# Fitting a minibinder to a helix, a sheet and a loop

How do you cover a surface whose chemistry changes every few residues? Our target, a gamma-glutamylcyclotransferase family protein from Verrucomicrobiae, presents a helix that mixes greasy and charged side chains, with strands and a polar loop alongside. A binder has to shield the nonpolar patches from water while compensating any polar group it buries.

Here is the target: MRLNEAIDRRALRTGIHSVEVRTRRLTEMAAAGTFADMESVFVYGTLRRGGSNHFRMDGAEFVAAGTVRGRLYHIDWYPGLVLDENAGEVPGEIHQVSAGMLDELDRFEGPQYRRVRVEVNGGGDHRSPLSAWLWEWLGPVDEGRRIISGDWLSHKK

And here is our starting binder, a helical protein of 81 residues: SESSESEEEEDRRRVEEYKRKFRRMRRRIEELKRRASGEQARLYDLLKELVNILINNPGMSHRPLFIFFELIKFLIEELQQ

A model of the two together, with the target as the first chain:
């Protein structure tokens, strides 16, 4: 009951009221010129829209879909990405987050991930691709648990 | 160095490109507002206010301008239903 109410409130926030709140927030940021407080992150797993931990992105703003090249592995309840320019594309999303939220996400991901800077394919214009932070898996991988499609949300659980 | 100056020149050029994009977006918002009424028309006015701030902001580099452009584009699309 309480969880369903929280989900319902989020759905209502995506309507007309949500547009007004988001516009006023962007206006404050634009007027203040506060770009040091904005960070782009690329999420490829449970933080994506529709993912099991997407609620941790509350307050973030979706910017664009895109891909990075790498090998995606089923680690546990969550995936791990190992960047590899010779591998296939891994779909994900760029979101804009505050510096404080970036710190919270660092704590959530933990020590077996390293936050690294990547250029996201399809995440910017053709002359200025958007770079973003992502969390690269540093732990052991099992080649038998590789997700060949690279797509966490559409793979069989 | 020359590399740093070249990057600043490229950024200024891209900033002007985005300001032109924002001016086109402002014209689109004005068109959409003419067909809107009530609360929707007021929300288009808020979006236009935001776009004007971005057009006139002297200190932004092009990457934040791209991000604002994409976010505003999504808001306009949401408002059009």
């Amino acid at each position: 009951m309480r969880l369903n109410e929280a989900i319902d409130r989020r759905a209502l926030r995506t309507g007309i009221h949500s547009v007004e709140v988001r516009t006023r927030r962007l206006t404050e940021m634009a007027a203040a010129g506060t770009f040091a407080d904005m960070e782009s992150v690329f999420v490829y797993g449970t933080l994506r829209r529709g993912g099991s931990n997407h609620f941790r992105m509350d307050g973030a703003e979706f910017v664009a879909a895109g891909t990075v090249r790498g090998r995606l592995y089923h680690i546990d309840w969550y995936p791990g990405l190992v960047l590899d320019e010779n591998a296939g594309e891994v779909p994900g999303e760029i979101h804009q987050v505050s510096a404080g939220m970036l710190d919270e996400l660092d704590r959530f991901e933990g020590p077996q991930y390293r936050r690294v800077r990547v250029e996201v394919n399809g995440g910017g214009d053709h002359r200025s691709p958007l770079s973003a932070w992502l969390w690269e898996w540093l732990g052991p991988v099992d080649e038998g648990r590789r997700i060949i499609s690279g797509d966490w949300l559409s793979h069989k659980k | 160095s020359e590399s740093s100056e070249s990057e600043e020149e490229e950024d200024r050029r891209r900033v002007e490109e985005y300001k032109r994009k924002f001016r086109r977006m402002r014209r689109r918002i004005e068109e959409l507002k003419r067909r809107a009424s009530g609360e929707q028309a007021r929300l288009y006015d808020l979006l236009k206010e935001l776009v004007n701030i971005l057009i006139n902001n002297p200190g932004m580099s092009h990457r934040p301008l791209f991000i604002f452009f994409e976010l505003i584009k999504f808001l306009i699309e949401e408002l059009q239903q």

All the structures and binding effects we discuss are predicted by computation, and none has been measured. Each mutant makes one change to the best design so far and is judged against it.

## 1. R63Q

We begin in the binder's third helix with R63Q, which is expected to help. The arginine only grazes the target's Ser128 and Pro129, whereas glutamine settles against the target's Leu130. A shorter side chain that stays polar but sheds the positive charge seems to suit this spot, where a loop runs into a strand. We carry Gln63 forward.

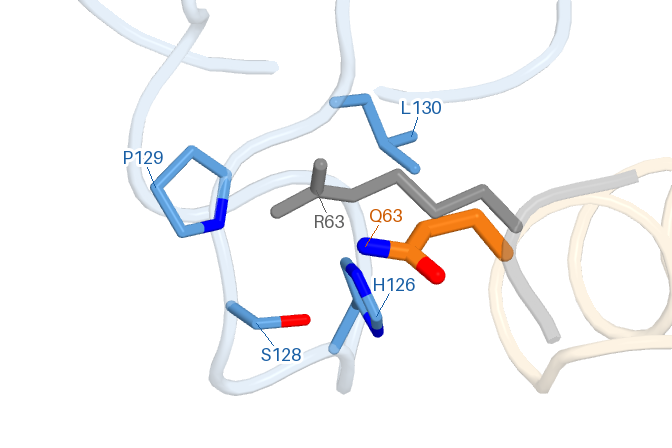
R63Q beside target His126, Ser128, Pro129 and Leu130, with the old side chain gray, the new one orange and target residues blue. Here and below, any dashes link polar atoms that lie close in one sampled model; the text counts only contacts that most of the models share.

## 2. L75V

Farther along the same helix, L75V is expected to make little difference. Leucine rests against the target's Val19 and Arg22, while the shorter valine just brushes those residues, along with Thr23 and Leu26. The binder's Phe66 also loses touch with target Gly124. Apparently a smaller hydrocarbon will serve here, but with nothing gained we keep Leu75.

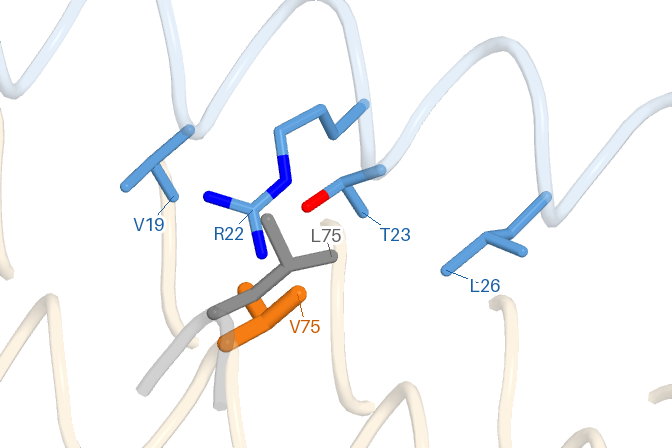
L75V with target Val19, Arg22, Thr23 and Leu26.

## 3. L46Y

Now to the second helix, where L46Y is expected neither to help nor to hurt. Tyrosine lies across the target's Glu20 and Arg24, as leucine does, and adds a hydrogen bond to that arginine. Why no reward? Polar groups give up bonds to water in order to bond to each other, and the exchange may simply break even. Leu46 stays.

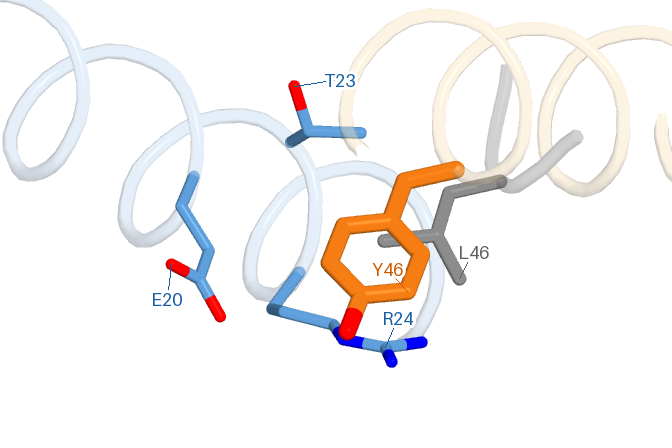
L46Y with target Glu20, Thr23 and Arg24.

## 4. R14E

R14E reverses a charge in the first helix, and we expect it to help. The old arginine presses against the target's Arg127, putting positive beside positive. Glutamate instead hydrogen bonds to both the side chain and the backbone of target Ser128.

The neighbors adjust too. Binder Tyr18 now touches and hydrogen bonds to target His126, and binder Gln63 bonds to the backbone of target Ser131. In exchange, binder His62 loses its bond to target Ser128, and binder Phe66 leaves target Gly124. Trading repulsion for hydrogen bonding is the likely benefit, and Glu14 joins Gln63 in the best design so far.

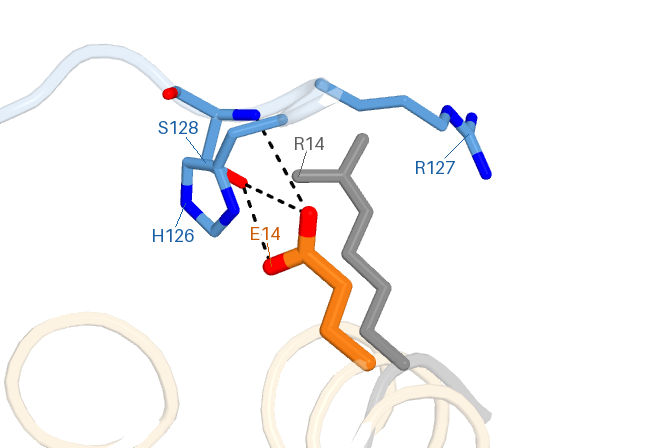
R14E with target His126, Arg127 and Ser128.

## 5. F66H

Back in the third helix, F66H is expected to hurt. Phenylalanine spans the target's Val63, Ala64, Gly123, His126 and Leu130, and of these histidine keeps only His126 and Leu130. The binder's Tyr18 and His62 also lose their hold on target His126. A smaller, more polar ring probably fills this space between strands and loop less well, so we retain Phe66.

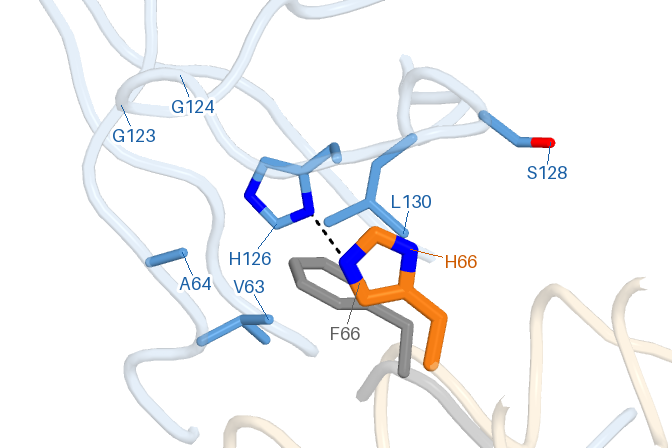
F66H among target Val63, Ala64, Gly123, His126 and Leu130.

## 6. L71F

L71F enlarges a side chain in the middle of the third helix, a change expected to hurt. Leucine contacts the target's Leu26 and Glu61. Phenylalanine keeps both and adds target Val63 and Gln96, while binder Leu79 picks up target Val19. These contacts don't explain the setback, though a rigid ring may be awkward between the target's helix and sheet. Touching more need not mean fitting better, and Leu71 remains.

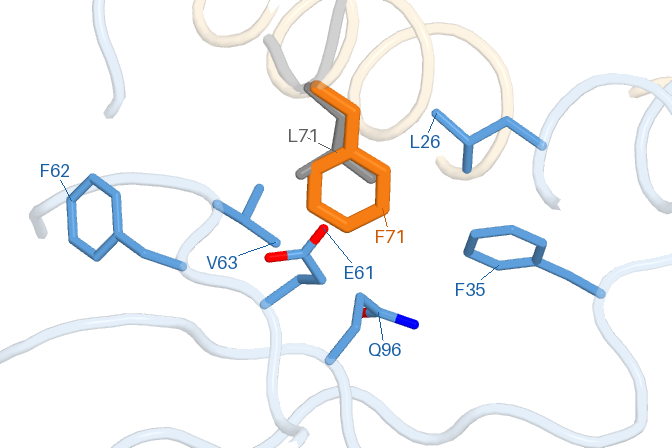
L71F among target Leu26, Glu61, Val63 and Gln96.

## 7. L46Q

With L46Q, we expect essentially no effect. Glutamine gives up leucine's packing against the target's Glu20 and Arg24 and merely skims Glu20 and Thr23, while binder Leu79 gains contact with target Val19. Since leucine, tyrosine and glutamine all fare alike, this second-helix position probably contributes little. We stay with leucine.

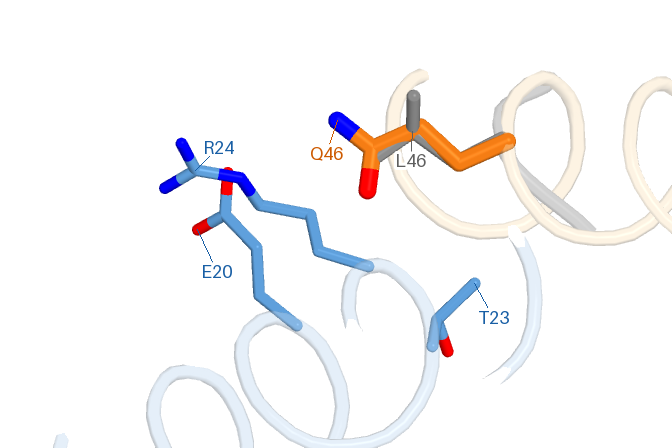
L46Q with target Glu20, Thr23 and Arg24.

## 8. R42H

One turn away, R42H is expected to leave binding much as it is. The arginine forms a salt bridge with target Glu20, but also sits near the positive target Arg24. Histidine hardly reaches either. Meanwhile binder Glu39 is no longer close to the like charge of target Glu20, and binder Leu79 meets target Val19. Lost attraction and relieved repulsion may roughly cancel. We keep Arg42.

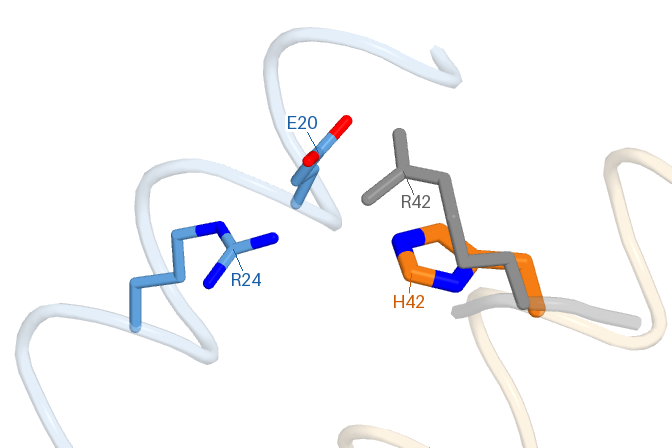
R42H with target Glu20 and Arg24.

## 9. F74N

F74N swaps a ring in the third helix for a small amide, and it is expected to help. Phenylalanine leans on the target's Phe62 and Val63, whereas asparagine hydrogen bonds to their backbone. Binder Glu70 also gains target Ala64, while binder Phe66 and Leu71 let go of target Gly123 and Glu61, respectively.

Remember that a strand offers more than its side chains. The backbone here appears to have polar groups available, and an amide, which can both donate and accept hydrogen bonds, is a natural partner. Asn74 goes forward with Glu14 and Gln63.

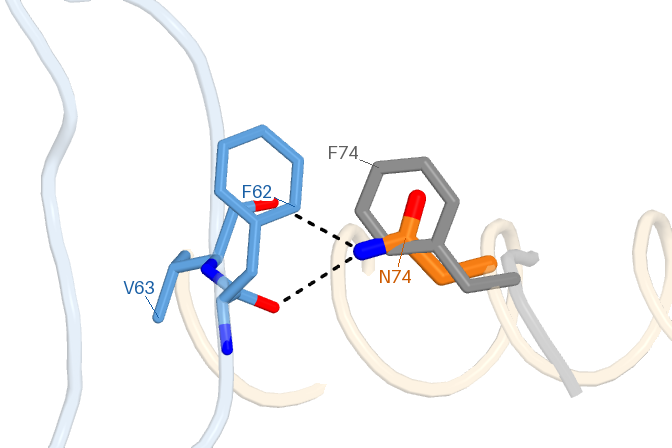
F74N with target Phe62 and Val63.

## 10. N74V

At the same position, N74V is expected to hurt badly. Valine's side chain cannot hydrogen bond, so the links to the backbone of target Phe62 and Val63 vanish, leaving a faint touch on target Arg22. Binder Glu70 loses target Ala64, and binder Leu71 regains target Glu61. Valine is close to asparagine in size, which suggests that the amide's chemistry, more than its smallness, is what counts. Asn74 stays.

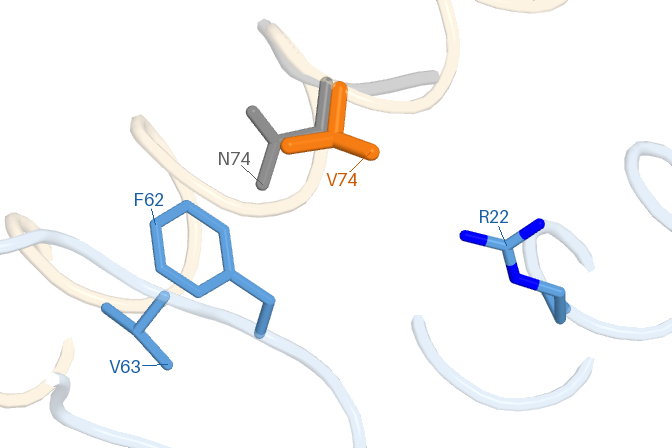
N74V with target Arg22, Phe62 and Val63.

## 11. L43I

L43I, in the second helix, is expected to be neutral. Leucine sits against the target's Ile16, Val19 and Glu20, and isoleucine keeps all but Val19. Binder Glu39 also comes away from target Ile16 and from the like charge of target Glu20. This patch seems to accept either branching pattern, and we leave Leu43 in place.

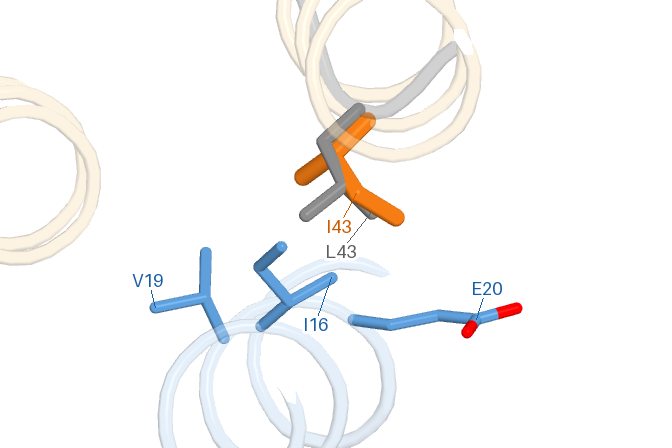
L43I with target Ile16, Val19 and Glu20.

## 12. Q63I

Returning to the start of the third helix, we expect Q63I to hurt. Glutamine lies against the target's Leu130 and Ser131 and hydrogen bonds to the Ser131 backbone. Isoleucine contacts target His126 instead. Target Ser128 loses its bond to binder Glu14 and its contact with binder His62, and binder Ile67 slips off target Val63. A branched hydrocarbon appears to unsettle this polar neighborhood, so Gln63 is retained.

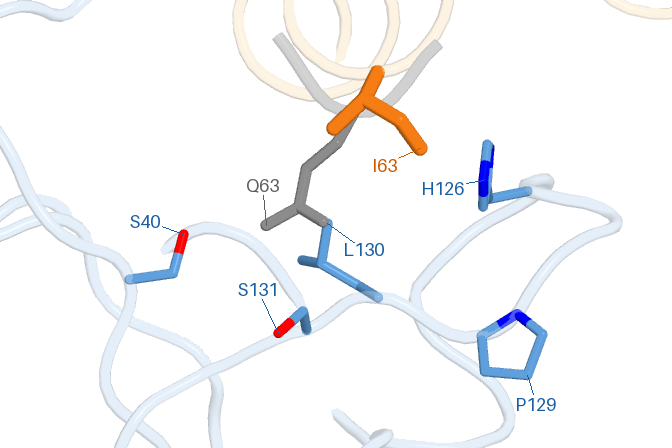
Q63I among target His126, Pro129, Leu130 and Ser131.

## 13. I67Y

A turn farther on, I67Y is expected to hurt a great deal. Tyrosine keeps isoleucine's contacts with the target's Phe35, Val63 and Gln96, and even adds a hydrogen bond to target Ser40. But consider the neighbors. Although binder Phe66 gains target Gly123, binder Gln63 loses both its packing and its bond with target Ser131, and binder Pro64 leaves target Phe35. The larger ring may wedge the surrounding surfaces apart. We keep Ile67.

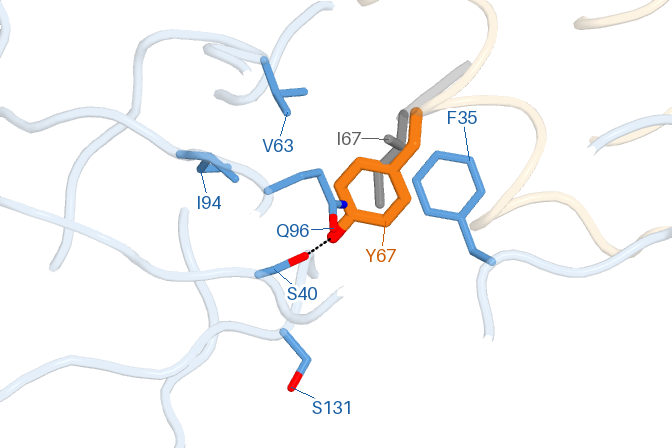
I67Y among target Phe35, Ser40, Val63, Gln96 and Ser131.

## 14. Q63D

For Q63D, no real change in binding is expected. Aspartate still touches target Leu130 but loses target Ser131, hydrogen bond included. Elsewhere, binder His62 bonds to the backbone of target Ser128, and binder Phe66 reaches target Ile94 and Gly122.

So glutamine's hydrogen bond seems replaceable. Taking arginine, isoleucine, glutamine and aspartate together, we can infer a preference for a modestly sized polar side chain without positive charge. Gln63 stays.

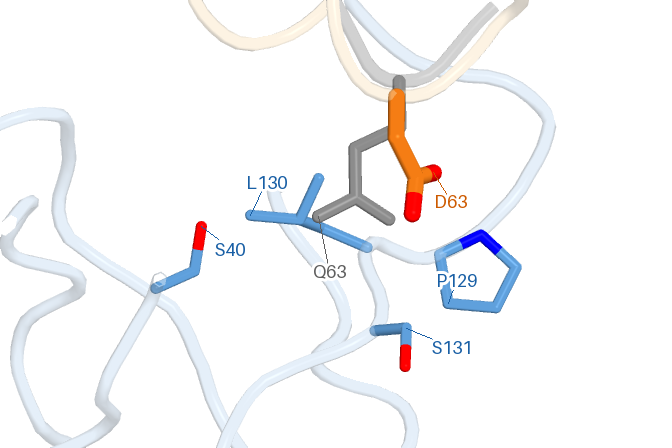
Q63D with target Ser40, Pro129, Leu130 and Ser131.

## 15. I53V

I53V trims a side chain late in the second helix, with little expected consequence. Isoleucine contacts the target's Ala30, and valine contacts both Ala30 and Ala31. Alanines make a shallow nonpolar surface, which either side chain can presumably cover. The best design so far keeps Ile53.

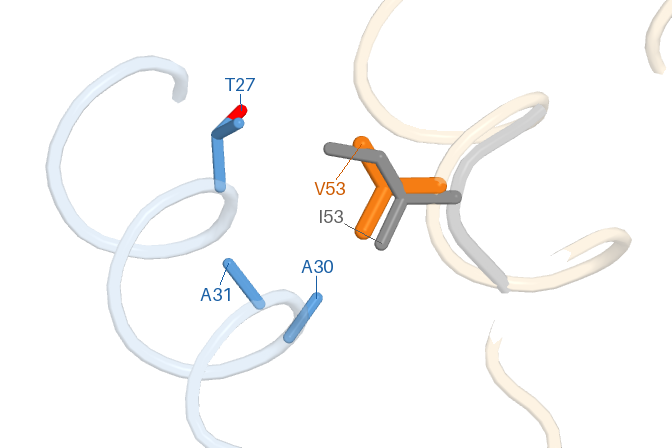
I53V with target Thr27, Ala30 and Ala31.

## 16. L75E

L75E puts a charge into the third helix and is expected to hurt severely. Leucine nestles against the target's Val19 and Arg22, and you might imagine glutamate pairing with that arginine. Yet this mutant cannot be placed reliably on the target, so we have no new contacts to interpret. One plausible reason is the cost of stripping water from a carboxylate beside a nonpolar patch. Leu75 remains.

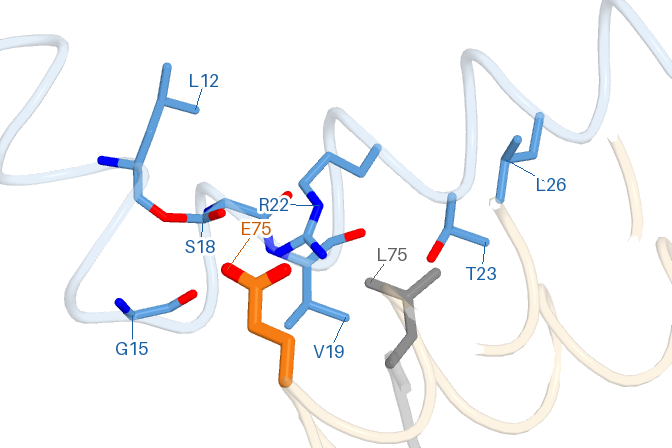
L75E laid onto the earlier design's pose, near target Val19, Arg22, Thr23 and Leu26.

## 17. E39F

Early in the second helix, E39F is expected to hurt substantially. Glutamate touches target Ile16 and sits near the like charge of target Glu20. Phenylalanine removes that repulsion and rests on Glu20, but the whole binder shifts.

Binder Glu14 and Tyr18 lose their hydrogen bonds to target Ser128 and His126. Binder Phe66 and Asn74 gain packing against target Ser128 and Phe62, and binder Arg42 moves away from target Arg24. Local relief may be outweighed by disruption at the distant loop. We keep Glu39.

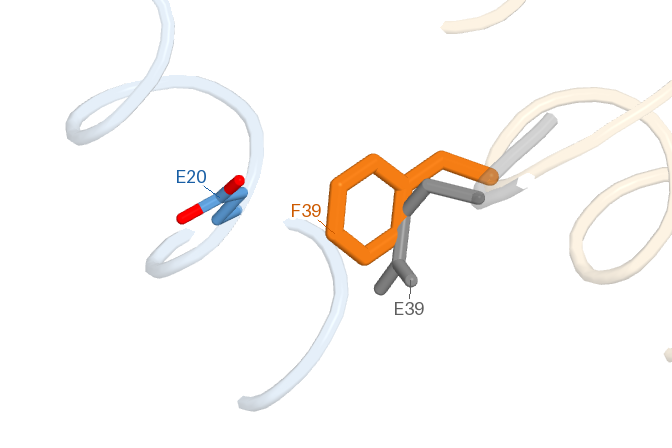
E39F beside target Glu20, with the old binder laid onto the new pose.

## 18. L75W

We expect L75W, in the third helix, to hurt greatly. Where leucine contacts the target's Val19 and Arg22, tryptophan leaves Val19 and spreads over Arg22, Thr23, Leu26 and Glu61. Binder Leu71 and Asn74 gain packing against target Glu61 and Phe62, and binder Glu39 draws away from target Glu20. With valine tolerated and both glutamate and tryptophan strongly disfavored, this position seems to need something compact as well as nonpolar. Leu75 stays.

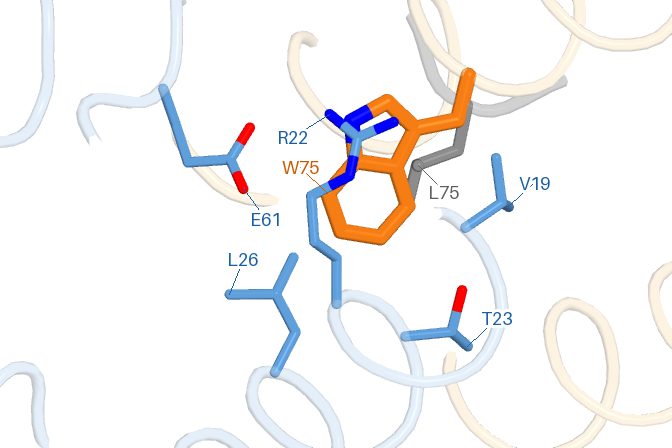
L75W among target Val19, Arg22, Thr23, Leu26 and Glu61.

## 19. L79R

Near the end of the third helix, L79R is expected to hurt sharply. Leucine covers the target's Val19, and with arginine no trustworthy arrangement of the complex emerges. We can only infer the cause, but as with L75E, a charge replaces a leucine that touches this hydrophobic residue. We retain Leu79.

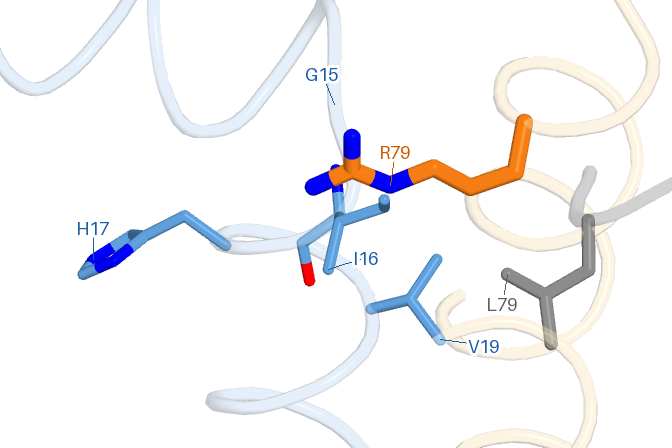
L79R laid onto the earlier design's pose, near target Gly15, Ile16, His17 and Val19.

## What this target asks of a binder

The best design overall is R14E/R63Q/F74N. Together, these changes are expected to help greatly relative to the start, and the interface is predicted with confidence.

Here is its sequence: SESSESEEEEDRREVEEYKRKFRRMRRRIEELKRRASGEQARLYDLLKELVNILINNPGMSHQPLFIFFELIKNLIEELQQ

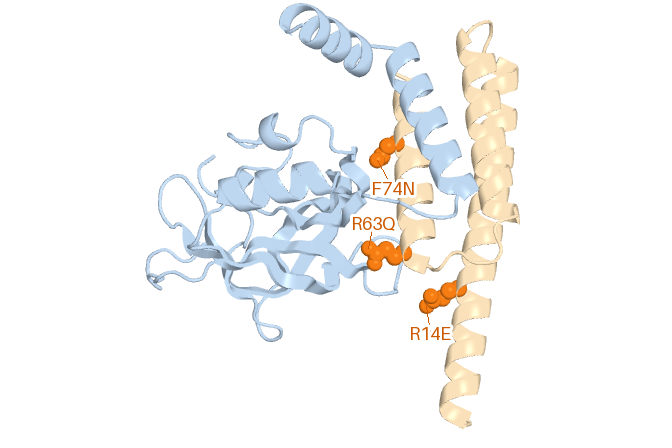
The whole final complex, with the target pale blue, the binder pale orange and the side chains changed by R14E/R63Q/F74N as orange spheres.

What should you take away? First, the predictions favor a hydrophobic center with carefully sized side chains. On the binder, that means Phe66 against target His126 and Leu130, Ile67 and Leu71 over target Val63, and compact hydrocarbons at positions 75 and 79 beside target Val19. Binder Leu47, Leu50, Leu54 and Phe68 also line the target helix, though no mutant tests them.

Second, they favor well-matched polar groups around that center: asparagine at binder position 74 for the backbone of target Phe62 and Val63, glutamate at 14 for the target loop bearing Arg127 and Ser128, and glutamine or aspartate at 63. Binder positions 42, 43, 46 and 53 tolerate the changes tried.

Finally, the predictions argue against bulky rings at binder positions 39, 67, 71 and 75, histidine at 66, arginine at 14 or 63, hydrocarbons at 63 or 74, and charges in place of Leu75 or Leu79. They favor a binder that covers the greasy patches without crowding them and gives the target's exposed backbone and loop suitable hydrogen-bonding partners.